Scientist: How does a helical minibinder grip a surface where oily side chains lie among charged ones? It has to cover the first kind without stranding the second away from water. Our target, a DUF3006 family protein from Natronomonas, poses that problem across a helix and neighbouring strands.

The target sequence is MTLLSGSAVAADAGDTAVVDQVGEEYALIFVEEGGQQEGRLVETTELPEEGRHANAVLREVDGEWTYDEAETERRYEAAQSRFDELSEDL

The starting binder is DIKAYIRAVAKFALEKSLEDYKFFKNALDDFYEKFKDEDDDALEEKLQIFLDKFIKYLEKESQ

Structure prediction before any mutation:
Amino acid sequence: MTLLSGSAVAADAGDTAVVDQVGEEYALIFVEEGGQQEGRLVETTELPEEGRHANAVLREVDGEWTYDEAETERRYEAAQSRFDELSEDL
Amino acid sequence: DIKAYIRAVAKFALEKSLEDYKFFKNALDDFYEKFKDEDDDALEEKLQIFLDKFIKYLEKESQ
């Protein structure tokens, strides 16, 4: 069985980054490496068009950043859930 | 002064991590949207409670 979901996740796990700010020429992203985060400036055109916004989650595949829509949505929902808990009794 | 308290919590969040700082900034925007219909006095009271809770959240993540 060649394309089972578990195999795809393990085989393609490269660095993950989160977009912080997107400028006209450069974007600031934070690469998550071994439980730490490293800020990097990259040319905006190096980012996939779908990931040219704050909080976009990017995955490194073969030296290129690709937009991870599912993880972006998952992290957004987790953050919203946390916010809801902090603001529930207000 | 509530603005000073906001700045202090932001500084504390940043000292924990860039992720906590970004979460705080986004959460503050969400707070103002959620309570946009409150009068100024009620808004400030809720904000103070929210900031107190946020500090406790940050403290639990530290260790």

Colleague: Every structure and binding effect here is a computer prediction, with nothing measured. At the start, the binder's second and third helices lie against the target's helical Ala79, Arg82, Phe83 and Leu86 and its terminal Leu90. The second helix also reaches the target's strands at Asp20 and Phe30. Each design is made from the running best and compared with it.

Scientist: What happens with valine in place of Leu18 and leucine in place of Phe50?

Colleague: Predicted binding is weaker. Phe50, on the binder's third helix, spans target Phe83, Leu86, Ser87 and Leu90, whereas leucine reaches only Leu90. Valine keeps target Phe30 and adds Gln37, so the lost ring is the likelier cause. The start remains the running best.

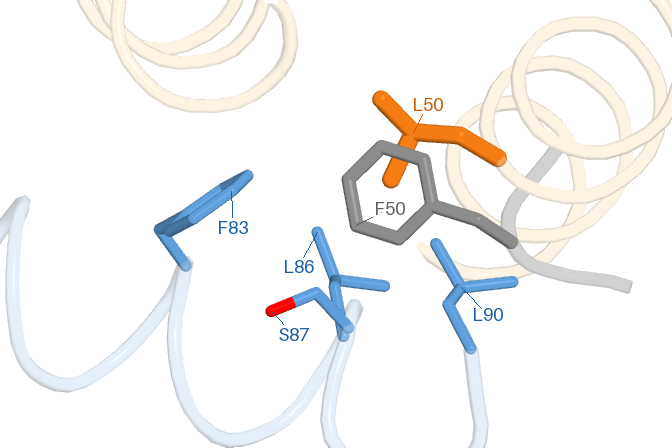
Leucine in place of Phe50 near target Phe83, Leu86, Ser87 and Leu90, with the old side chain gray, the new one orange and target residues blue. The close-ups each come from a single predicted structure, whose polar contacts are dashed; only those that persist from model to model count as bonds in the text.

Scientist: And isoleucine in place of Asn26, with methionine in place of Asp30?

Colleague: Predicted affinity is higher, and this becomes the running best. Both sit on the second helix. Asparagine only grazes target Asn55, while isoleucine rests against Asn55, Tyr76 and Ala79. Methionine trades aspartate's hydrogen bond to target Gln80 for packing against Tyr76, Ala79, Gln80 and Phe83. Together they probably bury more nonpolar surface.

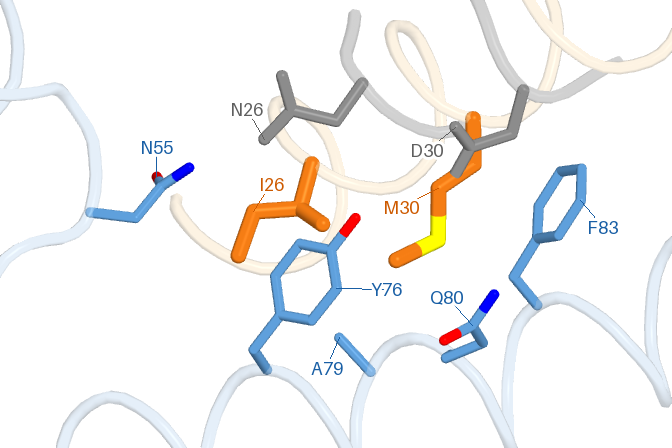
Isoleucine in place of Asn26 and methionine in place of Asp30, with target Asn55, Tyr76, Ala79, Gln80 and Phe83.

Scientist: What about serine in place of Leu18 and tyrosine in place of Phe35?

Colleague: The predicted effect is negative. Small, polar serine gives up leucine's contact with target Phe30, while tyrosine still meets target Leu90. The binder shifts, and its Lys34 loses its hydrogen bonds to target Ser87. Either swap could be responsible.

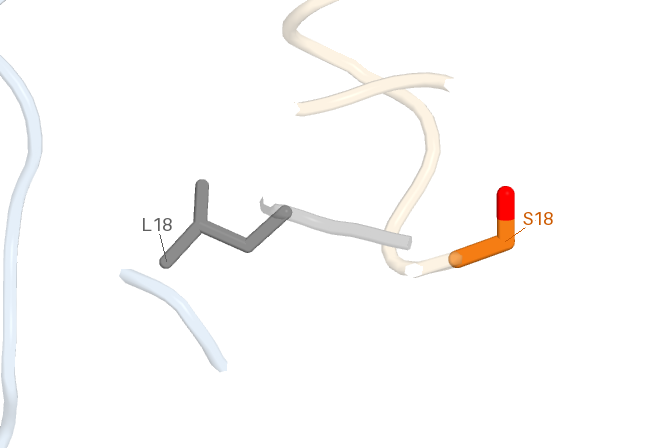
Serine in place of Leu18, with the old binder laid onto the new pose.

Scientist: Suppose we have lysine in place of Ala27 and aspartate in place of Tyr57?

Colleague: That design is far less likely to bind, by the model. Alanine hardly reaches target Phe83, while lysine lies against Ala79, Arg82 and Phe83. Aspartate forms a salt bridge with target Arg82, but binder positions 54 and 57 both let go of Leu86. The bridge may not repay the lost packing and a charge pressed against nonpolar surface.

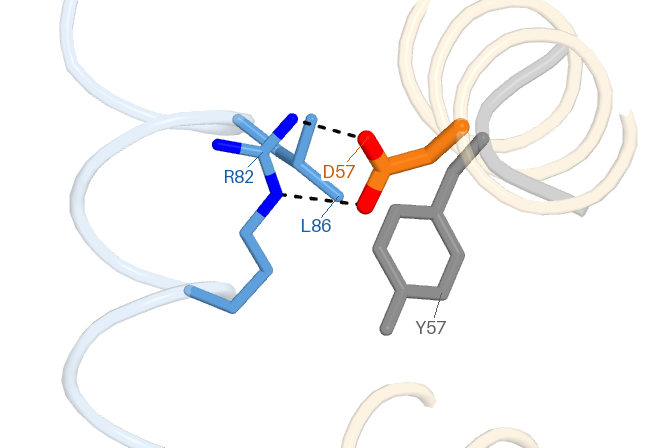
Aspartate in place of Tyr57, beside target Arg82 and Leu86.

Scientist: How do methionine in place of Lys53 and tyrosine in place of Phe54 fare?

Colleague: Predicted affinity is about the same, so neither is kept. Methionine settles against target Leu86, which lysine only brushes, but the binder's rings at 54 and 57 loosen from that leucine. Gain and loss along the third helix may cancel.

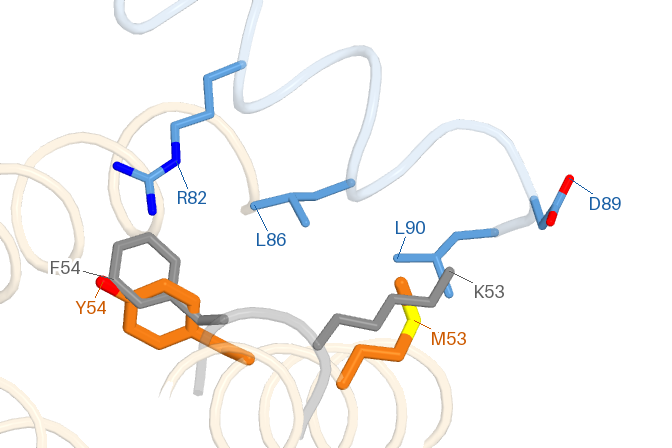
Methionine in place of Lys53 and tyrosine in place of Phe54, with target Arg82, Leu86, Asp89 and Leu90.

Scientist: What of arginine in place of Tyr21 and leucine in place of Phe23?

Colleague: Predicted binding is much weaker. Binder Phe23 lies across target Ala79, Arg82 and Leu86, while leucine meets Ala78 and Ala79. Arginine loses tyrosine's faint touch on the target's strands. The binder's Leu18 also leaves target Phe30, and its Lys34 loses its bonds to Ser87, so the disturbance seems to spread along the helix.

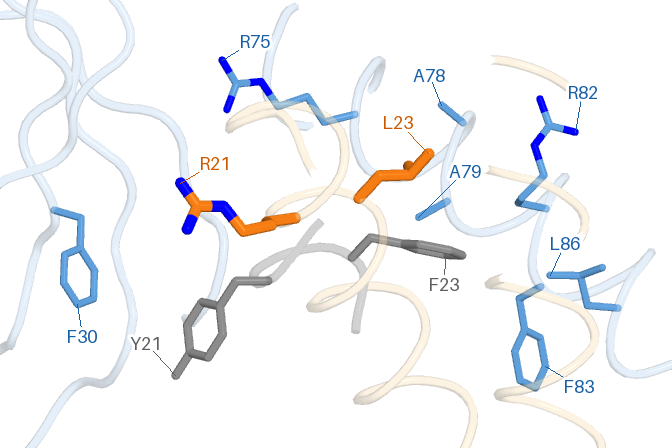
Leucine in place of Phe23 and arginine in place of Tyr21, with target Phe30, Ala78, Ala79, Arg82 and Leu86.

Scientist: And threonine in place of Leu14, with lysine in place of Tyr21?

Colleague: The predicted effect is neutral. Leu14, on the binder's first helix, only skims target Gln37, as its Tyr21 skims target Asp20 and Phe30. Neither replacement makes a lasting contact, and there is apparently little to lose.

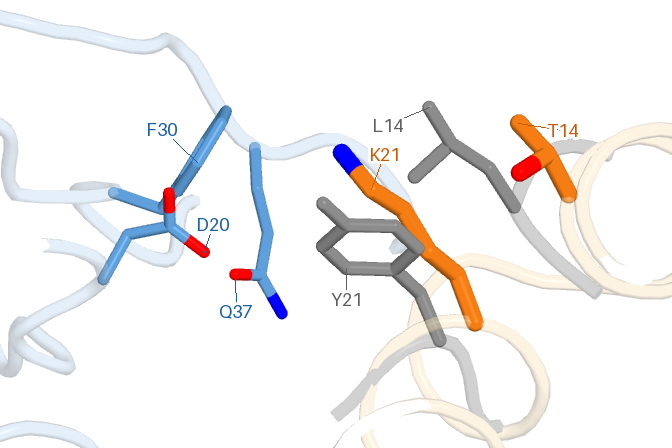
Threonine in place of Leu14 and lysine in place of Tyr21, with target Asp20, Phe30 and Gln37.

Scientist: What comes of serine in place of Tyr21 and methionine in place of Phe35?

Colleague: Predicted binding is essentially unchanged. Serine stays clear of the target, and methionine takes over the ring's contact with target Leu90, joined by binder Phe31. A flexible nonpolar chain seems adequate at 35, though neither swap is carried forward.

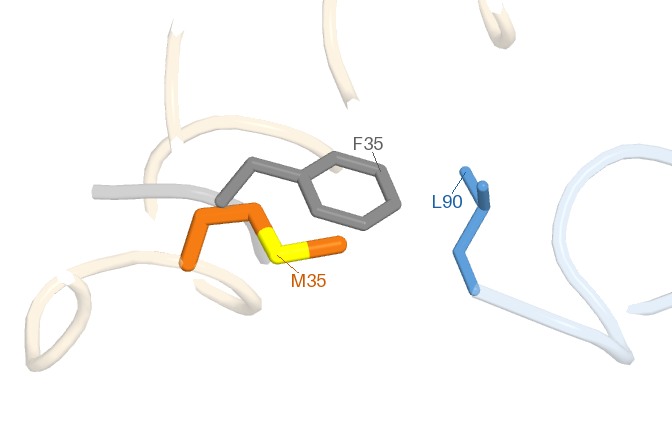
Methionine in place of Phe35, beside target Leu90.

Scientist: How about valine in place of Ala27 and isoleucine in place of Tyr57?

Colleague: Predicted affinity is lower. Valine makes fuller contact with target Phe83, isoleucine keeps Leu86, and binder Glu61 gains a salt bridge to target Arg82. However, binder Phe23 leaves Leu86, and binder Lys34 loses its bond to the backbone of target Ser87. These mixed changes don't clearly explain the result.

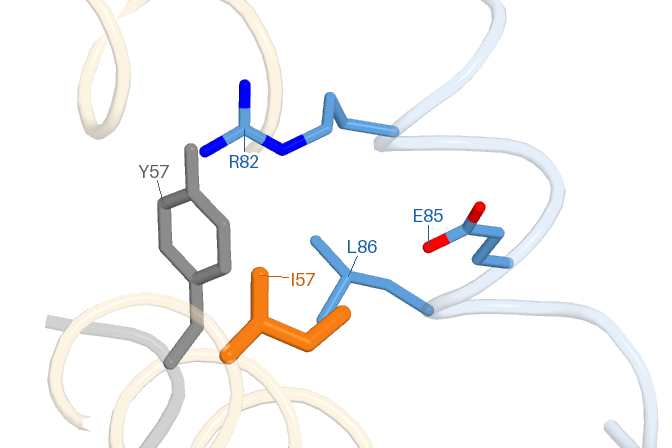
Isoleucine in place of Tyr57, with target Arg82, Glu85 and Leu86.

Scientist: And glycine in place of Leu18, with methionine in place of Ile49?

Colleague: By the model, it is about as likely to bind. Methionine covers target Leu90 as isoleucine does. Glycine gives up target Phe30, which suggests that losing this contact does not by itself explain the earlier result with serine at 18.

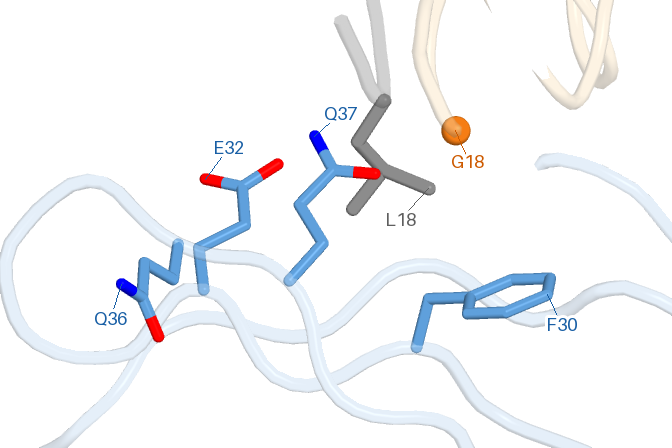
Glycine in place of Leu18, with target Phe30, Glu32, Gln36 and Gln37.

Scientist: What happens with tyrosine in place of Lys25 and tryptophan in place of Phe50?

Colleague: Predicted affinity holds level. Tryptophan keeps target Phe83 and Leu90, adds Leu86 and hydrogen-bonds to Ser87. Meanwhile, tyrosine forfeits lysine's salt bridge to target Asp20, and binder Lys34 loses its bonds to Ser87. A larger ring appears to fit, with any benefit possibly offset.

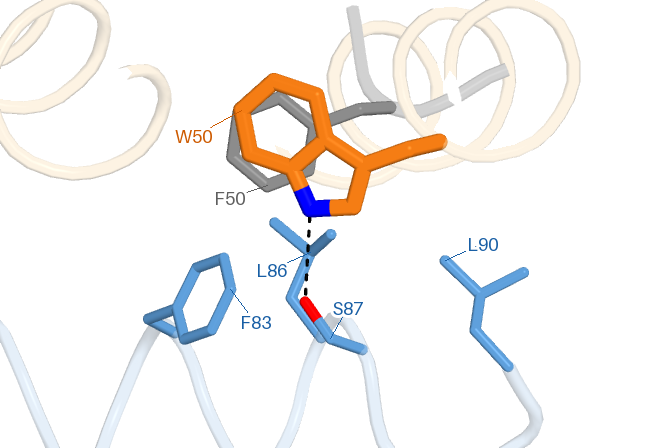
Tryptophan in place of Phe50, among target Phe83, Leu86, Ser87 and Leu90.

Scientist: What about alanine in place of the binder's own Asp20, and aspartate in place of Phe23?

Colleague: There is no appreciable change in predicted binding. Binder position 20 has no stable contact either way. Aspartate at 23 loses target Ala79 and Leu86 but forms a salt bridge with Arg82, while binder Phe50 picks up Leu86. That may compensate for the missing ring. The running best stands.

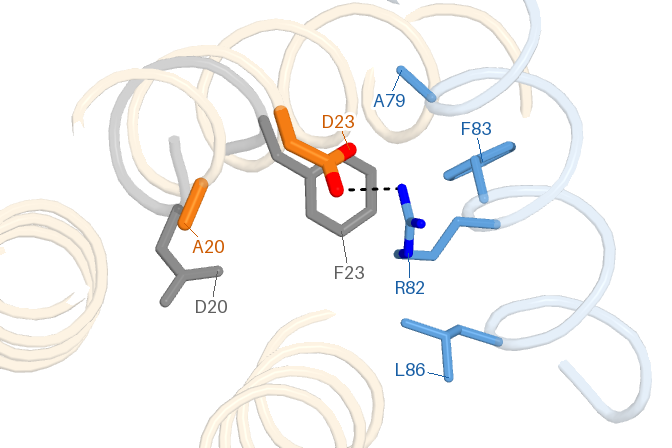
Aspartate in place of Phe23 and alanine in place of binder Asp20, with target Ala79, Arg82, Phe83 and Leu86.

Scientist: And isoleucine in place of Leu18, with leucine in place of Met30?

Colleague: Predicted binding is much stronger, making this the running best. Isoleucine keeps target Phe30 and adds Glu32. Leucine holds target Gln80 and Phe83 but drops methionine's Tyr76 and Ala79. Binder Leu14 now reaches target Phe30, and binder Phe23 reaches Phe83. These branched shapes may seat the helix better, though the credit can't be divided between them.

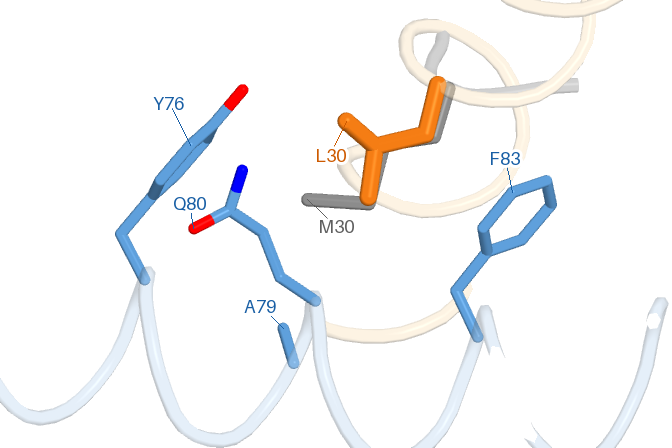
Leucine in place of Met30, with target Tyr76, Ala79, Gln80 and Phe83.

Scientist: How do glutamate in place of Phe23 and isoleucine in place of Ala27 fare?

Colleague: The predicted effect is strongly negative. Glutamate leaves target Arg82 and Phe83 to lie by Arg75, Ala78 and Ala79, while isoleucine meets Ala79 and Arg82. The binder moves, its Leu14 and Ile18 lose target Phe30, and its Lys22 approaches the like-charged target Arg75. Added bulk at 27 may help displace the helix.

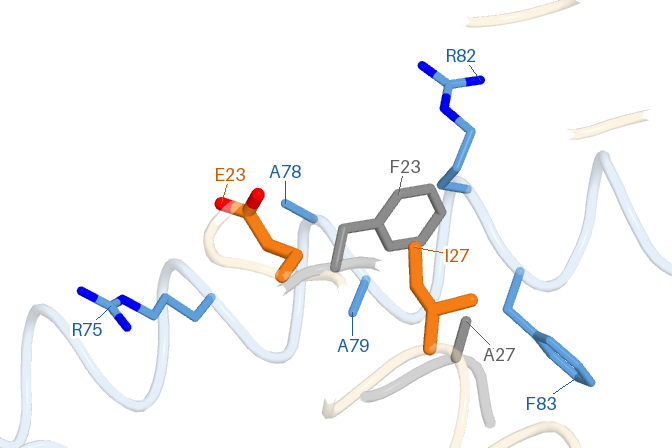
Glutamate in place of Phe23 and isoleucine in place of Ala27 near target Arg75, Ala79, Arg82 and Phe83, with the old binder laid onto the new pose.

Scientist: What if glutamate in place of Phe23 comes with leucine in place of Phe50?

Colleague: Predicted affinity is far lower. Glutamate touches target Ala79 and Arg82 but loses Phe83, without the salt bridge that aspartate makes. Leucine keeps target Phe83 and gains Leu86 but releases Ser87 and Leu90. An unpaired charge and the removal of both rings plausibly add up.

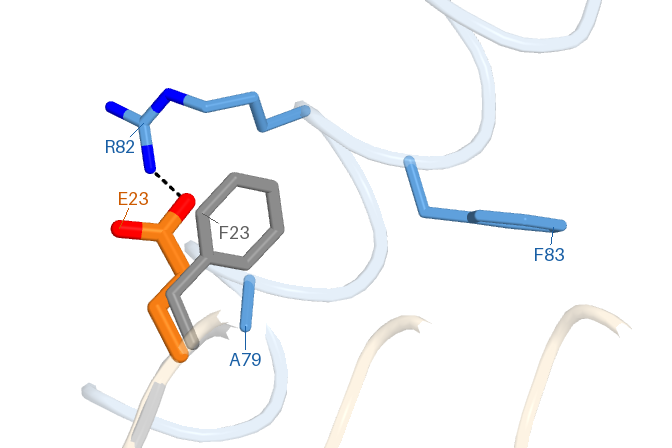
Glutamate in place of Phe23, with target Ala79, Arg82 and Phe83.

Scientist: And tryptophan in place of Tyr21, with arginine in place of Ala27?

Colleague: The model finds this much less likely to bind, and cannot place the binder reliably. In the running best, Tyr21 hydrogen-bonds to target Asp20 and leans on Phe30, while binder Ala27 sits just by target Phe83. Arginine might crowd that space and repel target Arg82, but there are no dependable new contacts to confirm it.

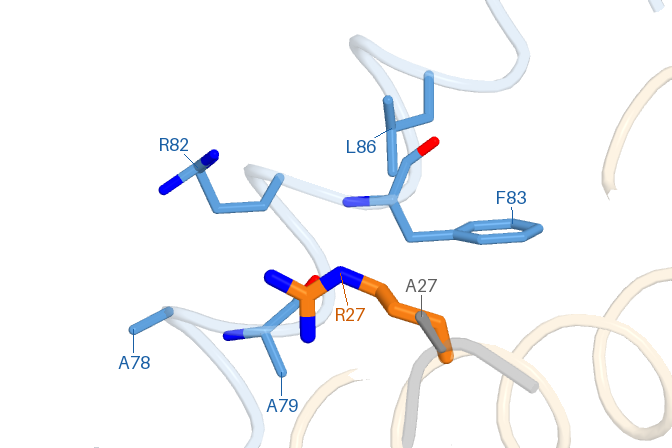
Arginine in place of Ala27, with target Ala79, Arg82, Phe83 and Leu86.

Scientist: What comes of glycine in place of Lys25 and valine in place of Ile26?

Colleague: Much weaker binding is predicted. Glycine removes the salt bridge to target Asp20, and valine keeps target Tyr76 and Ala79 but falls short of Asn55. Binder Leu14 also loses target Phe30. The earlier design with tyrosine at 25 tolerates losing that bridge, so reduced packing or glycine's tendency to loosen helices may matter more.

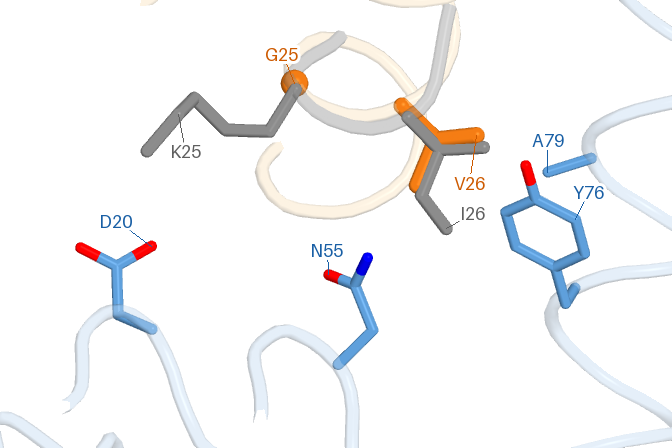
Glycine in place of Lys25 and valine in place of Ile26, with target Asp20, Asn55, Tyr76 and Ala79.

Scientist: How about tyrosine in place of Phe23 and lysine in place of Phe50?

Colleague: The predicted effect is large and negative, with no trustworthy arrangement of the complex. Both original rings touch target Phe83, and binder Phe50 also covers Ser87 and Leu90. A charged lysine probably suits that largely oily patch poorly, though the tyrosine may contribute.

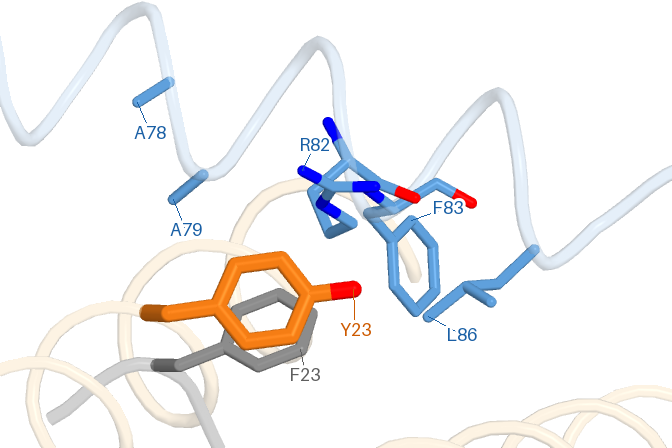
Tyrosine in place of Phe23, with target Ala78, Ala79, Arg82, Phe83 and Leu86.

Scientist: And tyrosine in place of Phe23, with lysine in place of Leu30?

Colleague: Predicted affinity is much lower. Tyrosine lies on target Ala78 and Ala79, losing Arg82 and Phe83. Lysine keeps leucine's partners and adds hydrogen bonds to target Tyr76 and Gln80. Those bonds may not repay a displaced ring and a charge beside target Phe83.

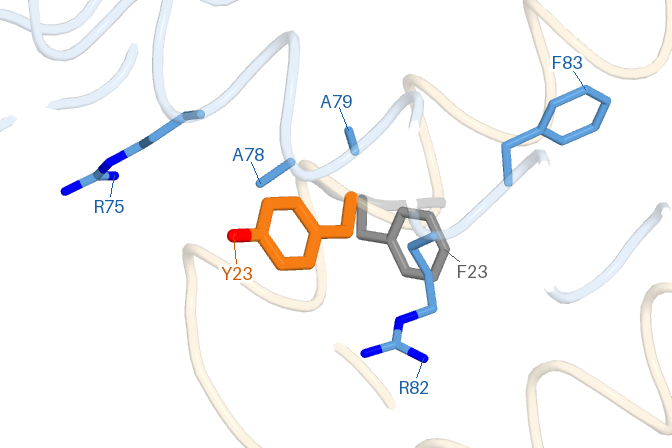
Tyrosine in place of Phe23, with target Arg75, Ala78, Ala79, Arg82 and Phe83.

Scientist: Which design is best overall?

Colleague: The one with isoleucine in place of Leu18, isoleucine in place of Asn26 and leucine in place of Asp30. Its predicted binding is far stronger than the start's, and its interface is modelled with confidence.

Its sequence is DIKAYIRAVAKFALEKSIEDYKFFKIALDLFYEKFKDEDDDALEEKLQIFLDKFIKYLEKESQ

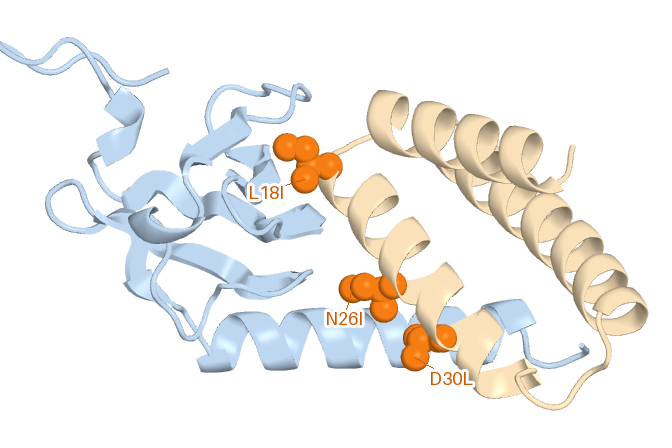
The whole final complex, with the target pale blue, the binder pale orange and side chains that differ from the start as orange spheres.

Scientist: So what does this target want from a binder?

Colleague: The predictions favor branched nonpolar side chains along the binder's second helix: isoleucine at 18 against target Phe30, isoleucine at 26 against Asn55, Tyr76 and Ala79, and leucine at 30 against Gln80 and Phe83. They favor an aromatic ring at binder position 50 and phenylalanine at 23, although aspartate there is tolerated in a design where it pairs with target Arg82.

Around that core, binder Phe54 and Tyr57 cover target Leu86, and nonpolar chains at 35 and 49 cover Leu90. Binder Lys22 and Lys25 pair with target Asp20, binder Lys53 with target Asp89, and binder Lys34 hydrogen-bonds to target Ser87.

Because the swaps come in pairs, each positional preference is an inference. With that caution, the predictions favor keeping alanine at 27 and avoiding leucine or lysine at 50, lysine at 30, aspartate or isoleucine at 57, glycine at 25 together with valine at 26, and leucine, glutamate or tyrosine at 23.